# Antibody Side Chains at a Mixed Surface on an Mce-Associated Membrane Protein

A surface that mixes exposed hydrocarbon with charged side chains poses a chemical problem: a binder must cover the former without leaving the latter deprived of both water and partners. Here an antibody Fv faces such a site on an Mce-associated membrane protein from Nocardioides. All structures and binding outcomes below come from computation, not experiment.

Target sequence, possibly a single domain: MVVAAWSGLSLRSSTHDADDRDAALEAARRAAQTFTTYDYRELDGSFDALLALGTENFRSSFGEAVKQLRPIIRREKARSSGEVVATALGDSTGDDSVMVLVAMDVRVDNRSAQQGEERRFRLRLALQRIEGEWLLDEIATVT

Starting Fv: VH: QITLKESGPTLVKPTQTLTLTCTFSGFFLPFLLYADSWIRQPPGKALEWLALIDDDDNKRNNPSLKSRLTVTKDTSKNQVVLTMTNMDPVDTATYYCARTFLQPVFDYWGQGTLVTVSS VL: DIQMTQSPSSLSTSVGDRVTITCRASQGISKGLAWYQQKPGKAPKLLIYENAPFGSGVASRFSGSGSGTDFTFTISSLQPEDVATYFCQQFYSSPTTFGQGTKLEIK

Modelled complex:
């Protein structure tokens, strides 16, 4: 029945690994929700919340993108809210590194759209565990 | 930092097909609606918008050139491709790619590539 | 198509001078006009959108005004780093169209 046992996992090890996976999925959910949620009236608050969930690599990369995008978001009076529809673990490349796939529904309201526009995104989040905490290292869209 | 870069031939012969690639790099926020355009400027003349493709794969071509232009996207390579058929010396221009967010104003531009059409 | 007529085609003036560049649309475009700066060998840069600066990074000496068919771009006090080509874009009607540009130089 369990002939193809899961890579030699013991019952205690499986329980510990399941807790680690749940923590990574929850971190990915928070990061994806925060990444897709902003309001032009409170951009600093929105971006600070996201930066707090990231590694130094993410903070450096995202901070630079923010400088370029901030005037556009303000010009368009844009607001966005995301809802996580599903998460899935991808390949793990080590004990402290995991990829999570997240399906999101995102609504964007701006000065040009009267009803807002709803889009579905699929995201790939690379997470790193640093001092026991799963942090967002990289985020990208997938087709 | 978001950047755009045009690549392709700098010299083509009349009647040949031009293929230009725009490669996007840098961190970008996918939750902003966007479109990518090709724009050209003949020497000493005004810029001319050619075509766009948006994030939902909708396409529009300038009516004056519509049958000559094809725009496609390869999201796995972060690329947008322009194909322009039956090149003529009057098509000699600097070709730019550019990105718009929400409004049809061009927030980011490539540095441009000069394409010369001659025998 | 809406044609944009930009003037002058080139301008040479002194540091500290006021610079005025105009665009005229062939039909009314409300405030659907943008202004760009392009330095030699560099990408164009959006400066003015619907008569307002694009963002806080746009120097306060740059401004835009107008509505309907007649639009003006102004540099209140020319600086050496402002040497560039400036052009307008109407985004009111498809296809979007551009003025031919004004090359700005310092005497």
């Amino acid at each position: 029945m369990v002939v193809a046992a899961w890579s030699g996992l013991s019952l205690r090890s499986s329980t510990h690994d399941a807790d680690d996976r749940d923590a990574a999925l929850e971190a990915a959910r928070r990061a994806a929700q925060t990444f897709t949620t902003y309001d032009y009236r409170e951009l600093d608050g929105s971006f600070d919340a996201l930066l707090a969930l990231g590694t130094e690599n993410f903070r450096s990369s995202f901070g630079e993108a923010v400088k370029q995008l901030r005037p556009i978001i303000r010009r368009e009076k844009a607001r966005s809210s995301g809802e996580v529809v599903a998460t899935a673990l991808g390949d793990s490349t080590g004990d402290d590194s995991v990829m999570v796939l997240v399906a999101m529904d995102v609504r964007v309201d701006n000065r040009s759209a009267q009803q807002g526009e709803e889009r579905r995104f699929r995201l790939r989040l690379a997470l790193q565990r640093i001092e026991g905490e799963w942090l967002l290292d990289e985020i990208a869209t997938v087709t | 930092q978001i950047t755009l870069k045009e690549s392709g031939p700098t010299l083509v012969k009349p009647t040949q097909t031009l293929t230009l690639t725009c490669t996007f790099s840098g961190f970008f926020l996918p939750f902003l609606l966007y479109a990518d355009s090709w724009i050209r400027q003949p020497p000493g003349k005004a810029l001319e918008w050619l075509a766009l493709i948006d994030d939902d794969d909708n396409k529009r071509n300038n009516p004056s050139l519509k049958s000559r232009l094809t725009v496609t996207k390869d999201t796995s390579k972060n690329q947008v491709v322009l194909t322009m058929t039956n090149m003529d010396p009057v098509d000699t221009a600097t070709y730019y790619c550019a990105r718009t967010f929400l409004q049809p104003v061009f927030d980011y531009w490539g540095q441009g590539t000069l394409v010369t059409v001659s025998s | 198509d809406i044609q944009m007529t930009q003037s002058p085609s080139s301008l040479s003036t002194s540091v500290g001078d006021r610079v005025t560049i105009t665009c005229r649309a062939s039909q009314g475009i409300s405030k659907g006009l943008a202004w760009y700066q392009q330095k030699p060998g560099k990408a164009p840069k959006l400066l003015i959108y619907e008569n307002a600066p694009f963002g806080s990074g746009v120097a306060s000496r740059f401004s835009g005004s107008g509505s309907g068919t007649d639009f003006t771009f102004t540099i209140s006090s020319l600086q050496p780093e402002d040497v560039a080509t400036y052009f307008c874009q109407q985004f009111y009607s498809s296809p979007t169209t551009f003025g031919q540009g004004t090359k700005l130089e310092i005497k």

Numbering runs sequentially along each chain, without an antibody scheme. Binder residues are labelled heavy or light, and all others belong to the target. Each candidate is built on and compared with the template, the best design so far.

## Heavy CDR3 base and CDR1

Heavy p.Asp107Gln replaces an aspartate that rests against Ile72 and forms a salt bridge with Arg75. The modelled interface improves, and this candidate becomes the template. The glutamine only grazes Ile72, while hydrogen bonds appear from heavy Gln103 to Glu76 and from light Tyr49 to Arg75. These adjustments, or the lower cost of desolvating a neutral group, may outweigh the lost ion pair.

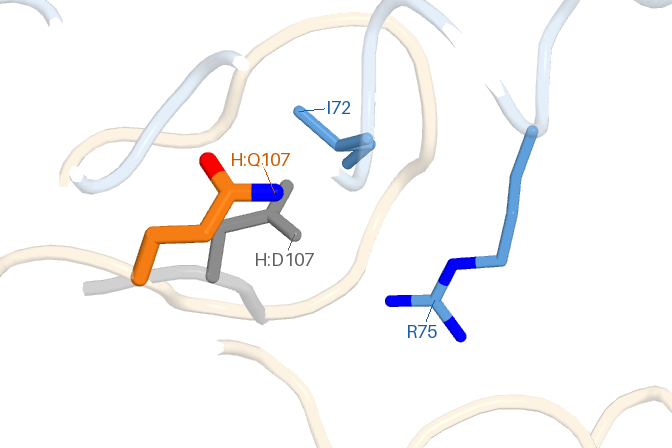
Heavy p.Asp107Gln is shown beside Ile72 and Arg75, with the old side chain gray, the new one orange and target residues blue. Here and below, any dashes link polar atoms that lie close in one sampled model; the text goes by what most predictions agree on, which may be fewer bonds.

Heavy p.Phe28Tyr adds a hydroxyl to a ring in marginal contact with Phe35 and Ala65. The result is a predicted loss. Tyrosine keeps only the faint Phe35 contact, a difference too small to explain the outcome.

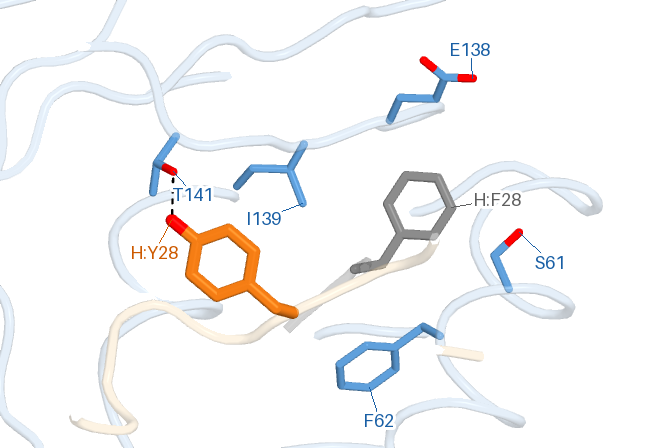
Heavy p.Phe28Tyr is shown with Ser61, Phe62 and Ile139.

Heavy p.Leu33Pro changes a leucine lying against Val108. The prediction is essentially unchanged, and the template stays. Proline also meets Val108, suggesting that this contact does not require a long side chain.

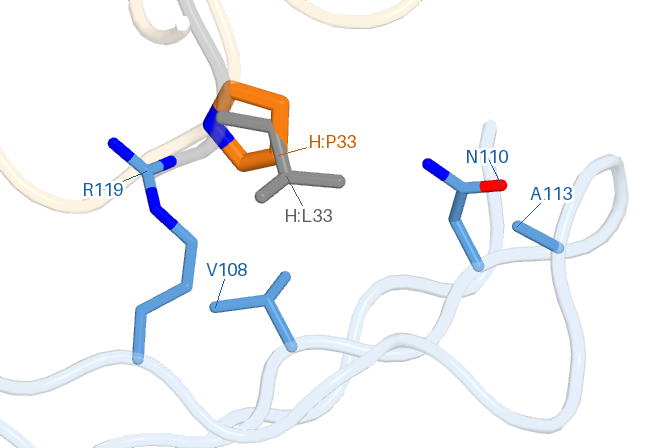
Heavy p.Leu33Pro appears near Val108, Asn110 and Arg119.

## Loops along the target's helical face

In CDR2, light p.Phe54Tyr alters a ring that contacts Gln68 in the template. The modelled interface deteriorates. Tyrosine sits against Ile72 instead, where its hydroxyl may lose water without sufficient compensation.

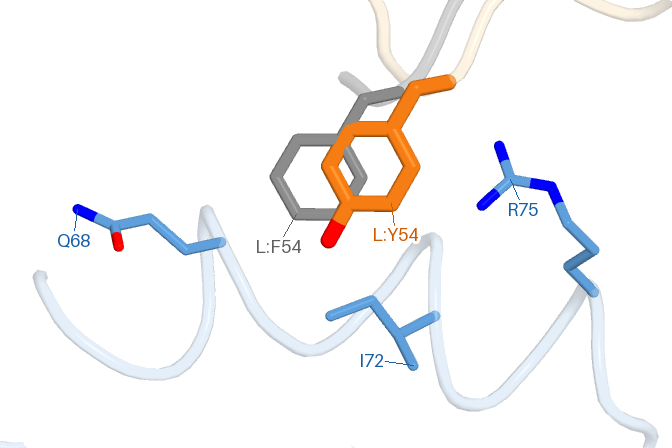
Light p.Phe54Tyr is drawn with Gln68, Ile72 and Arg75.

Heavy p.Leu29Ile exchanges a CDR1 leucine touching Phe35 for its isomer. A predicted loss follows, so leucine stays. Isoleucine contacts Leu69 instead; branching closer to the backbone probably fits less well against the aromatic ring.

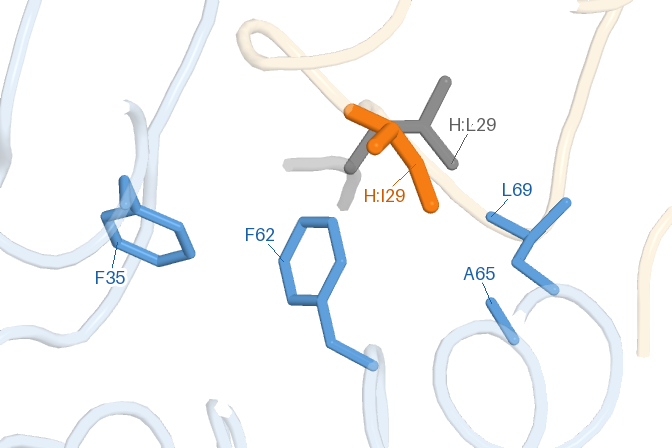
Heavy p.Leu29Ile is shown among Phe35, Phe62, Ala65 and Leu69.

Heavy p.Phe101Thr puts a small polar residue in place of the CDR3 ring that leans on Leu69. The predicted loss is large, and the mutation is dropped. No reliable binding arrangement emerges, so new contacts cannot be assigned. A hydroxyl may be poorly tolerated beside this nonpolar patch.

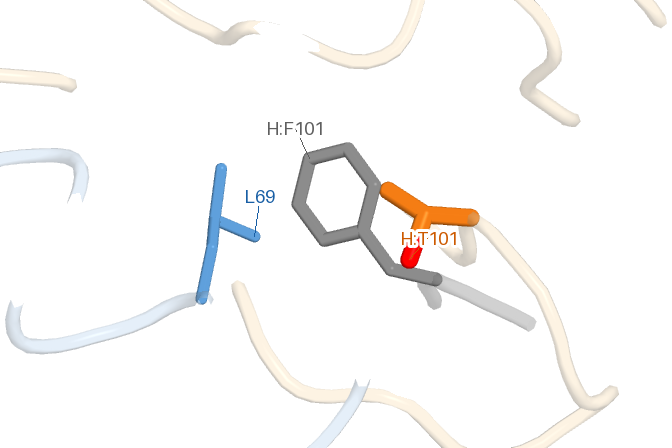
Heavy p.Phe101Thr appears beside Leu69.

Heavy p.Phe101Val and heavy p.Gln103Gly together replace that ring and a glutamine hydrogen-bonded to Glu76 and Ser112. The pair yields a predicted gain, and both enter the template. Valine brushes Leu69 and Ile72, and glycine scarcely reaches Glu76. Backbone hydrogen bonds now link heavy Leu102 to Asn110 and heavy Gln107 to Gln68, while light Glu50 no longer lies close to the like-charged Glu76. Smaller residues may let the loop settle differently, although neither mutation can be credited alone.

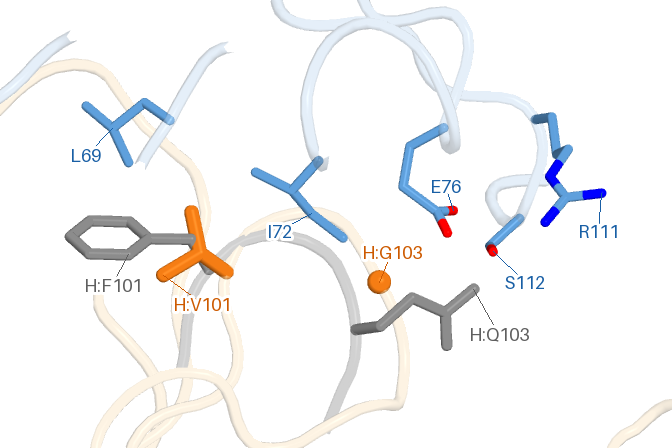
Heavy p.Phe101Val and heavy p.Gln103Gly are shown with Leu69, Ile72, Glu76 and Ser112.

## Around Arg119 and the aromatic patch

In CDR2, heavy p.Asp56Glu lengthens an acid that forms a salt bridge with Arg119. The modelled interface holds level, and aspartate is retained. Glutamate still touches Arg119 but loses the bridge and approaches the negative Glu117. A new backbone hydrogen bond between heavy Phe31 and Arg119 may offset those costs.

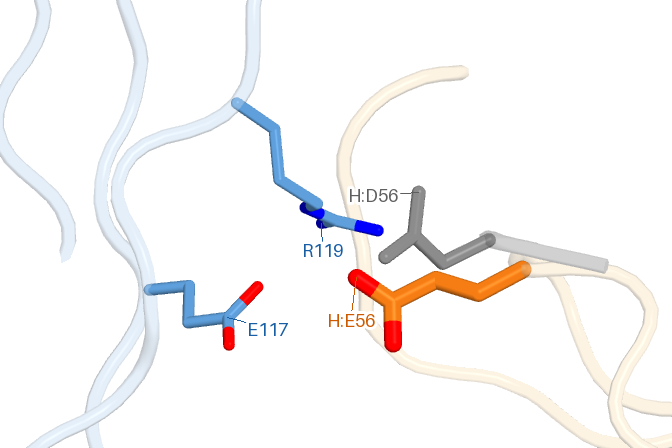
Heavy p.Asp56Glu is drawn with Glu117 and Arg119.

Heavy p.Phe31His changes a CDR1 ring nestled among Phe35, Thr36, Tyr38 and Phe121. The modelled interface improves, and the mutation is carried forward. Histidine preserves those contacts, reaches Val106, hydrogen-bonds to Tyr38 and makes a backbone hydrogen bond with Arg119. Imidazole probably suits this pocket because it combines a flat ring with a partner for the tyrosine hydroxyl.

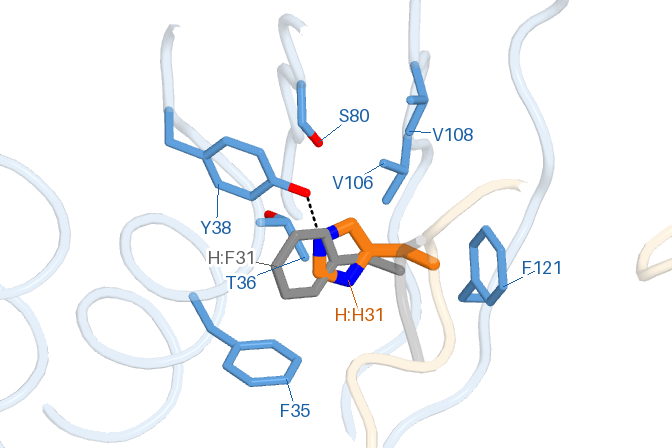
Heavy p.Phe31His is shown among Phe35, Thr36, Tyr38, Val106 and Phe121.

Heavy p.Asp55Asn neutralizes a CDR2 acid paired with Arg119. Neither gain nor loss is predicted, leaving the template as it is. Asparagine hardly meets the arginine, but heavy Asp56 takes over the salt bridge, so the neighbouring acids appear able to cover for each other.

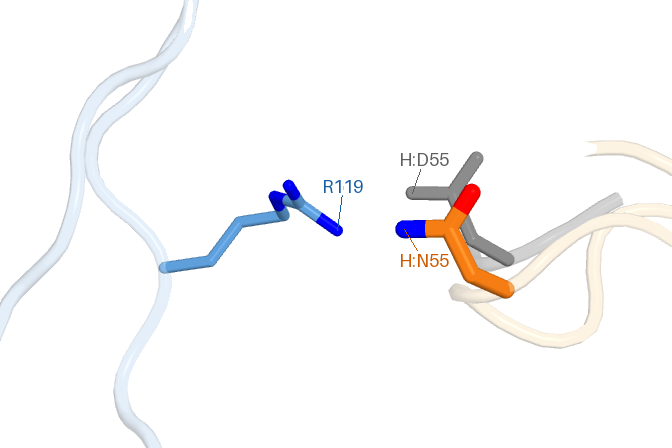
Heavy p.Asp55Asn appears beside Arg119.

## Heavy loops near Val108 and Asn110

Heavy p.Leu102Asp replaces a CDR3 leucine that contacts Ile72, Ile73, Glu76 and Ala78 and has a backbone hydrogen bond with Asn110. The modelled interface deteriorates sharply, and leucine stays. The candidate cannot be placed on the target with confidence. Aspartate likely sacrifices nonpolar packing while bringing negative charge toward Glu76.

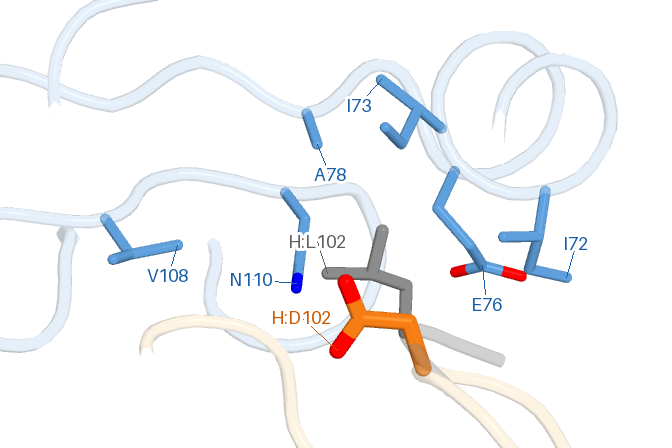
Heavy p.Leu102Asp is drawn with Ile72, Ile73, Glu76, Ala78 and Asn110.

Heavy p.Leu33Gln introduces an amide where leucine meets Val108. The predicted outcome is neutral, and the mutation is not kept. Glutamine hydrogen-bonds to the Val108 backbone, apparently an even trade for packing. Together with the proline result, this suggests a permissive position.

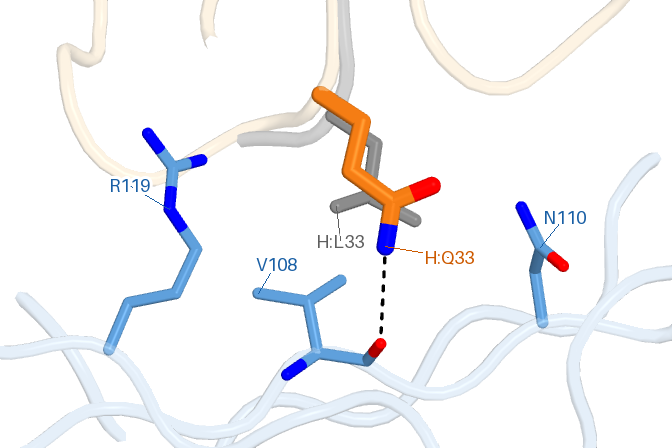
Heavy p.Leu33Gln appears near Val108, Asn110 and Arg119.

## Both chains along the helical face

Heavy p.Phe27Tyr alters a ring contacting Phe35, Phe62, Ala65 and Ile139, while light p.Gly55Phe enlarges a residue that skims Pro71. Together they give a predicted loss. The new phenylalanine lies against Pro71, but the tyrosine contacts only Ser61 and Phe62. Reduced nonpolar packing in heavy CDR1 is a plausible cause, although the mutations are not tested separately.

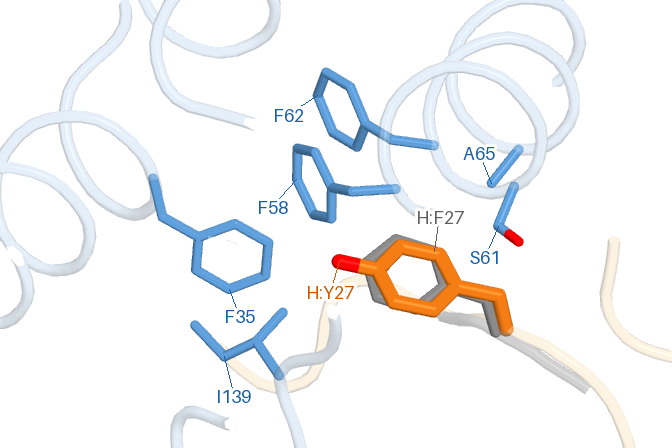
Heavy p.Phe27Tyr is shown with Phe35, Ser61, Phe62, Ala65 and Ile139.

Light p.Tyr49Asn is combined with light p.Phe54Tyr. The original framework tyrosine lies along Arg75 and Glu76, hydrogen-bonding to both and to Arg111, while the phenylalanine covers Pro71 and Ile72. The modelled interface deteriorates. Asparagine only grazes Glu76 and Arg111; the new tyrosine touches Ile72 and Arg75 and hydrogen-bonds to Glu76. Heavy His31 also loses its hydrogen bonds. Shortening the framework residue may contribute, but light p.Phe54Tyr is already unfavorable alone on an earlier template.

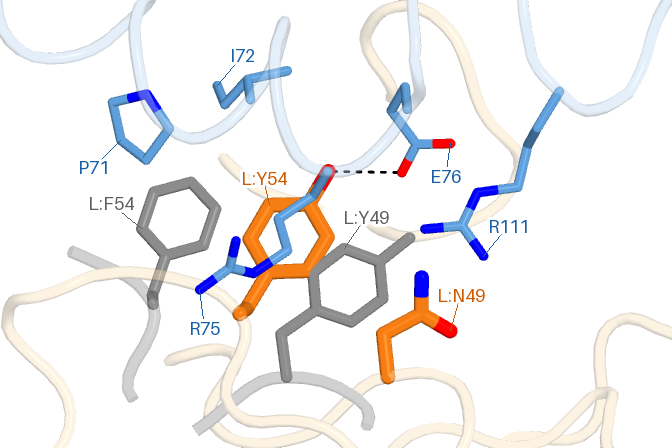
Light p.Tyr49Asn and light p.Phe54Tyr are drawn with Pro71, Ile72, Arg75, Glu76 and Arg111.

Heavy p.Gln107Asp restores the starting residue where glutamine now hydrogen-bonds to the Gln68 backbone. A loss is predicted, so glutamine remains. Aspartate regains the Ile72 contact and Arg75 salt bridge, but heavy Leu102 leaves Ile72 and heavy Tyr108 leaves Gln68. Again, the ion pair seems to come at the expense of neighbouring contacts.

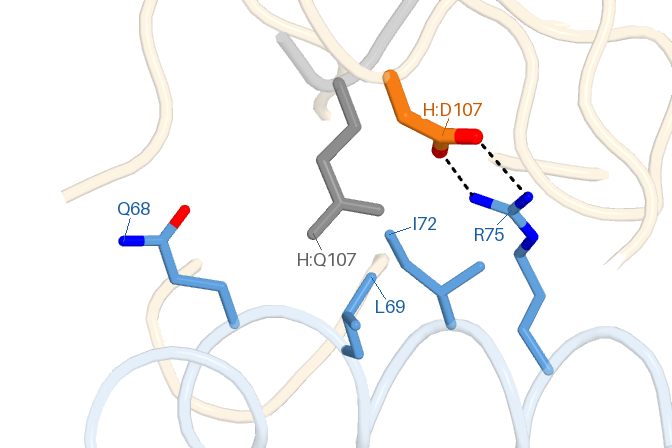
Heavy p.Gln107Asp appears with Gln68, Leu69, Ile72 and Arg75.

Light p.Pro53Glu and light p.Phe54Leu replace a proline with a backbone hydrogen bond to Arg75 and the ring over Pro71 and Ile72. This candidate shows a predicted loss. Glutamate finds no stable target contact, leucine touches Ile72 and Arg75, and heavy His31 and heavy Gln107 lose their hydrogen bonds. A looser loop or the missing ring could be responsible.

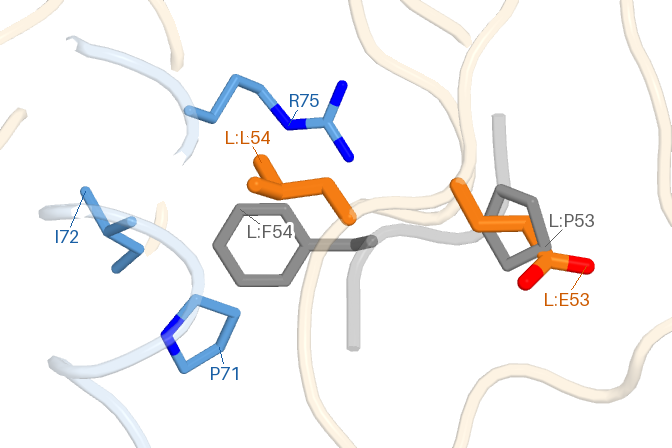
Light p.Pro53Glu and light p.Phe54Leu are shown with Pro71, Ile72 and Arg75.

## The whole interface

The best design carries heavy p.Phe31His, p.Phe101Val, p.Gln103Gly and p.Asp107Gln. Its predicted gain over the start is large, and its interface is modelled with confidence.

Final Fv: VH: QITLKESGPTLVKPTQTLTLTCTFSGFFLPHLLYADSWIRQPPGKALEWLALIDDDDNKRNNPSLKSRLTVTKDTSKNQVVLTMTNMDPVDTATYYCARTVLGPVFQYWGQGTLVTVSS VL: DIQMTQSPSSLSTSVGDRVTITCRASQGISKGLAWYQQKPGKAPKLLIYENAPFGSGVASRFSGSGSGTDFTFTISSLQPEDVATYFCQQFYSSPTTFGQGTKLEIK

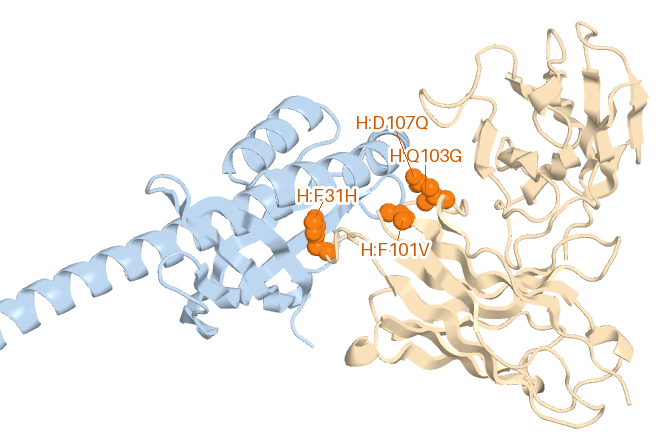
The whole final complex shows the target in pale blue, the binder in pale orange and side chains that differ from the start as orange spheres.

The predictions favor a closely fitted nonpolar core. In CDR1, heavy Phe27 and heavy Leu29 cover Phe35 and Phe62, while heavy His31 offers a ring that can hydrogen-bond to Tyr38. In CDR3, they favor hydrophobic heavy Leu102 against Ile72 and Ile73, a neutral amide at heavy position 107, and compact heavy Val101 and heavy Gly103 as a pair. Aromatic light Tyr49 and light Phe54 extend the contact along the helix, and binder acids pair with Arg111 and Arg119. Heavy positions 33, 55 and 56 tolerate the substitutions tried.

The predictions argue most strongly against threonine at heavy 101 and aspartate at heavy 102. They also disfavor tyrosine at heavy 28 or light 54, isoleucine at heavy 29, and aspartate at heavy 107 despite its salt bridge.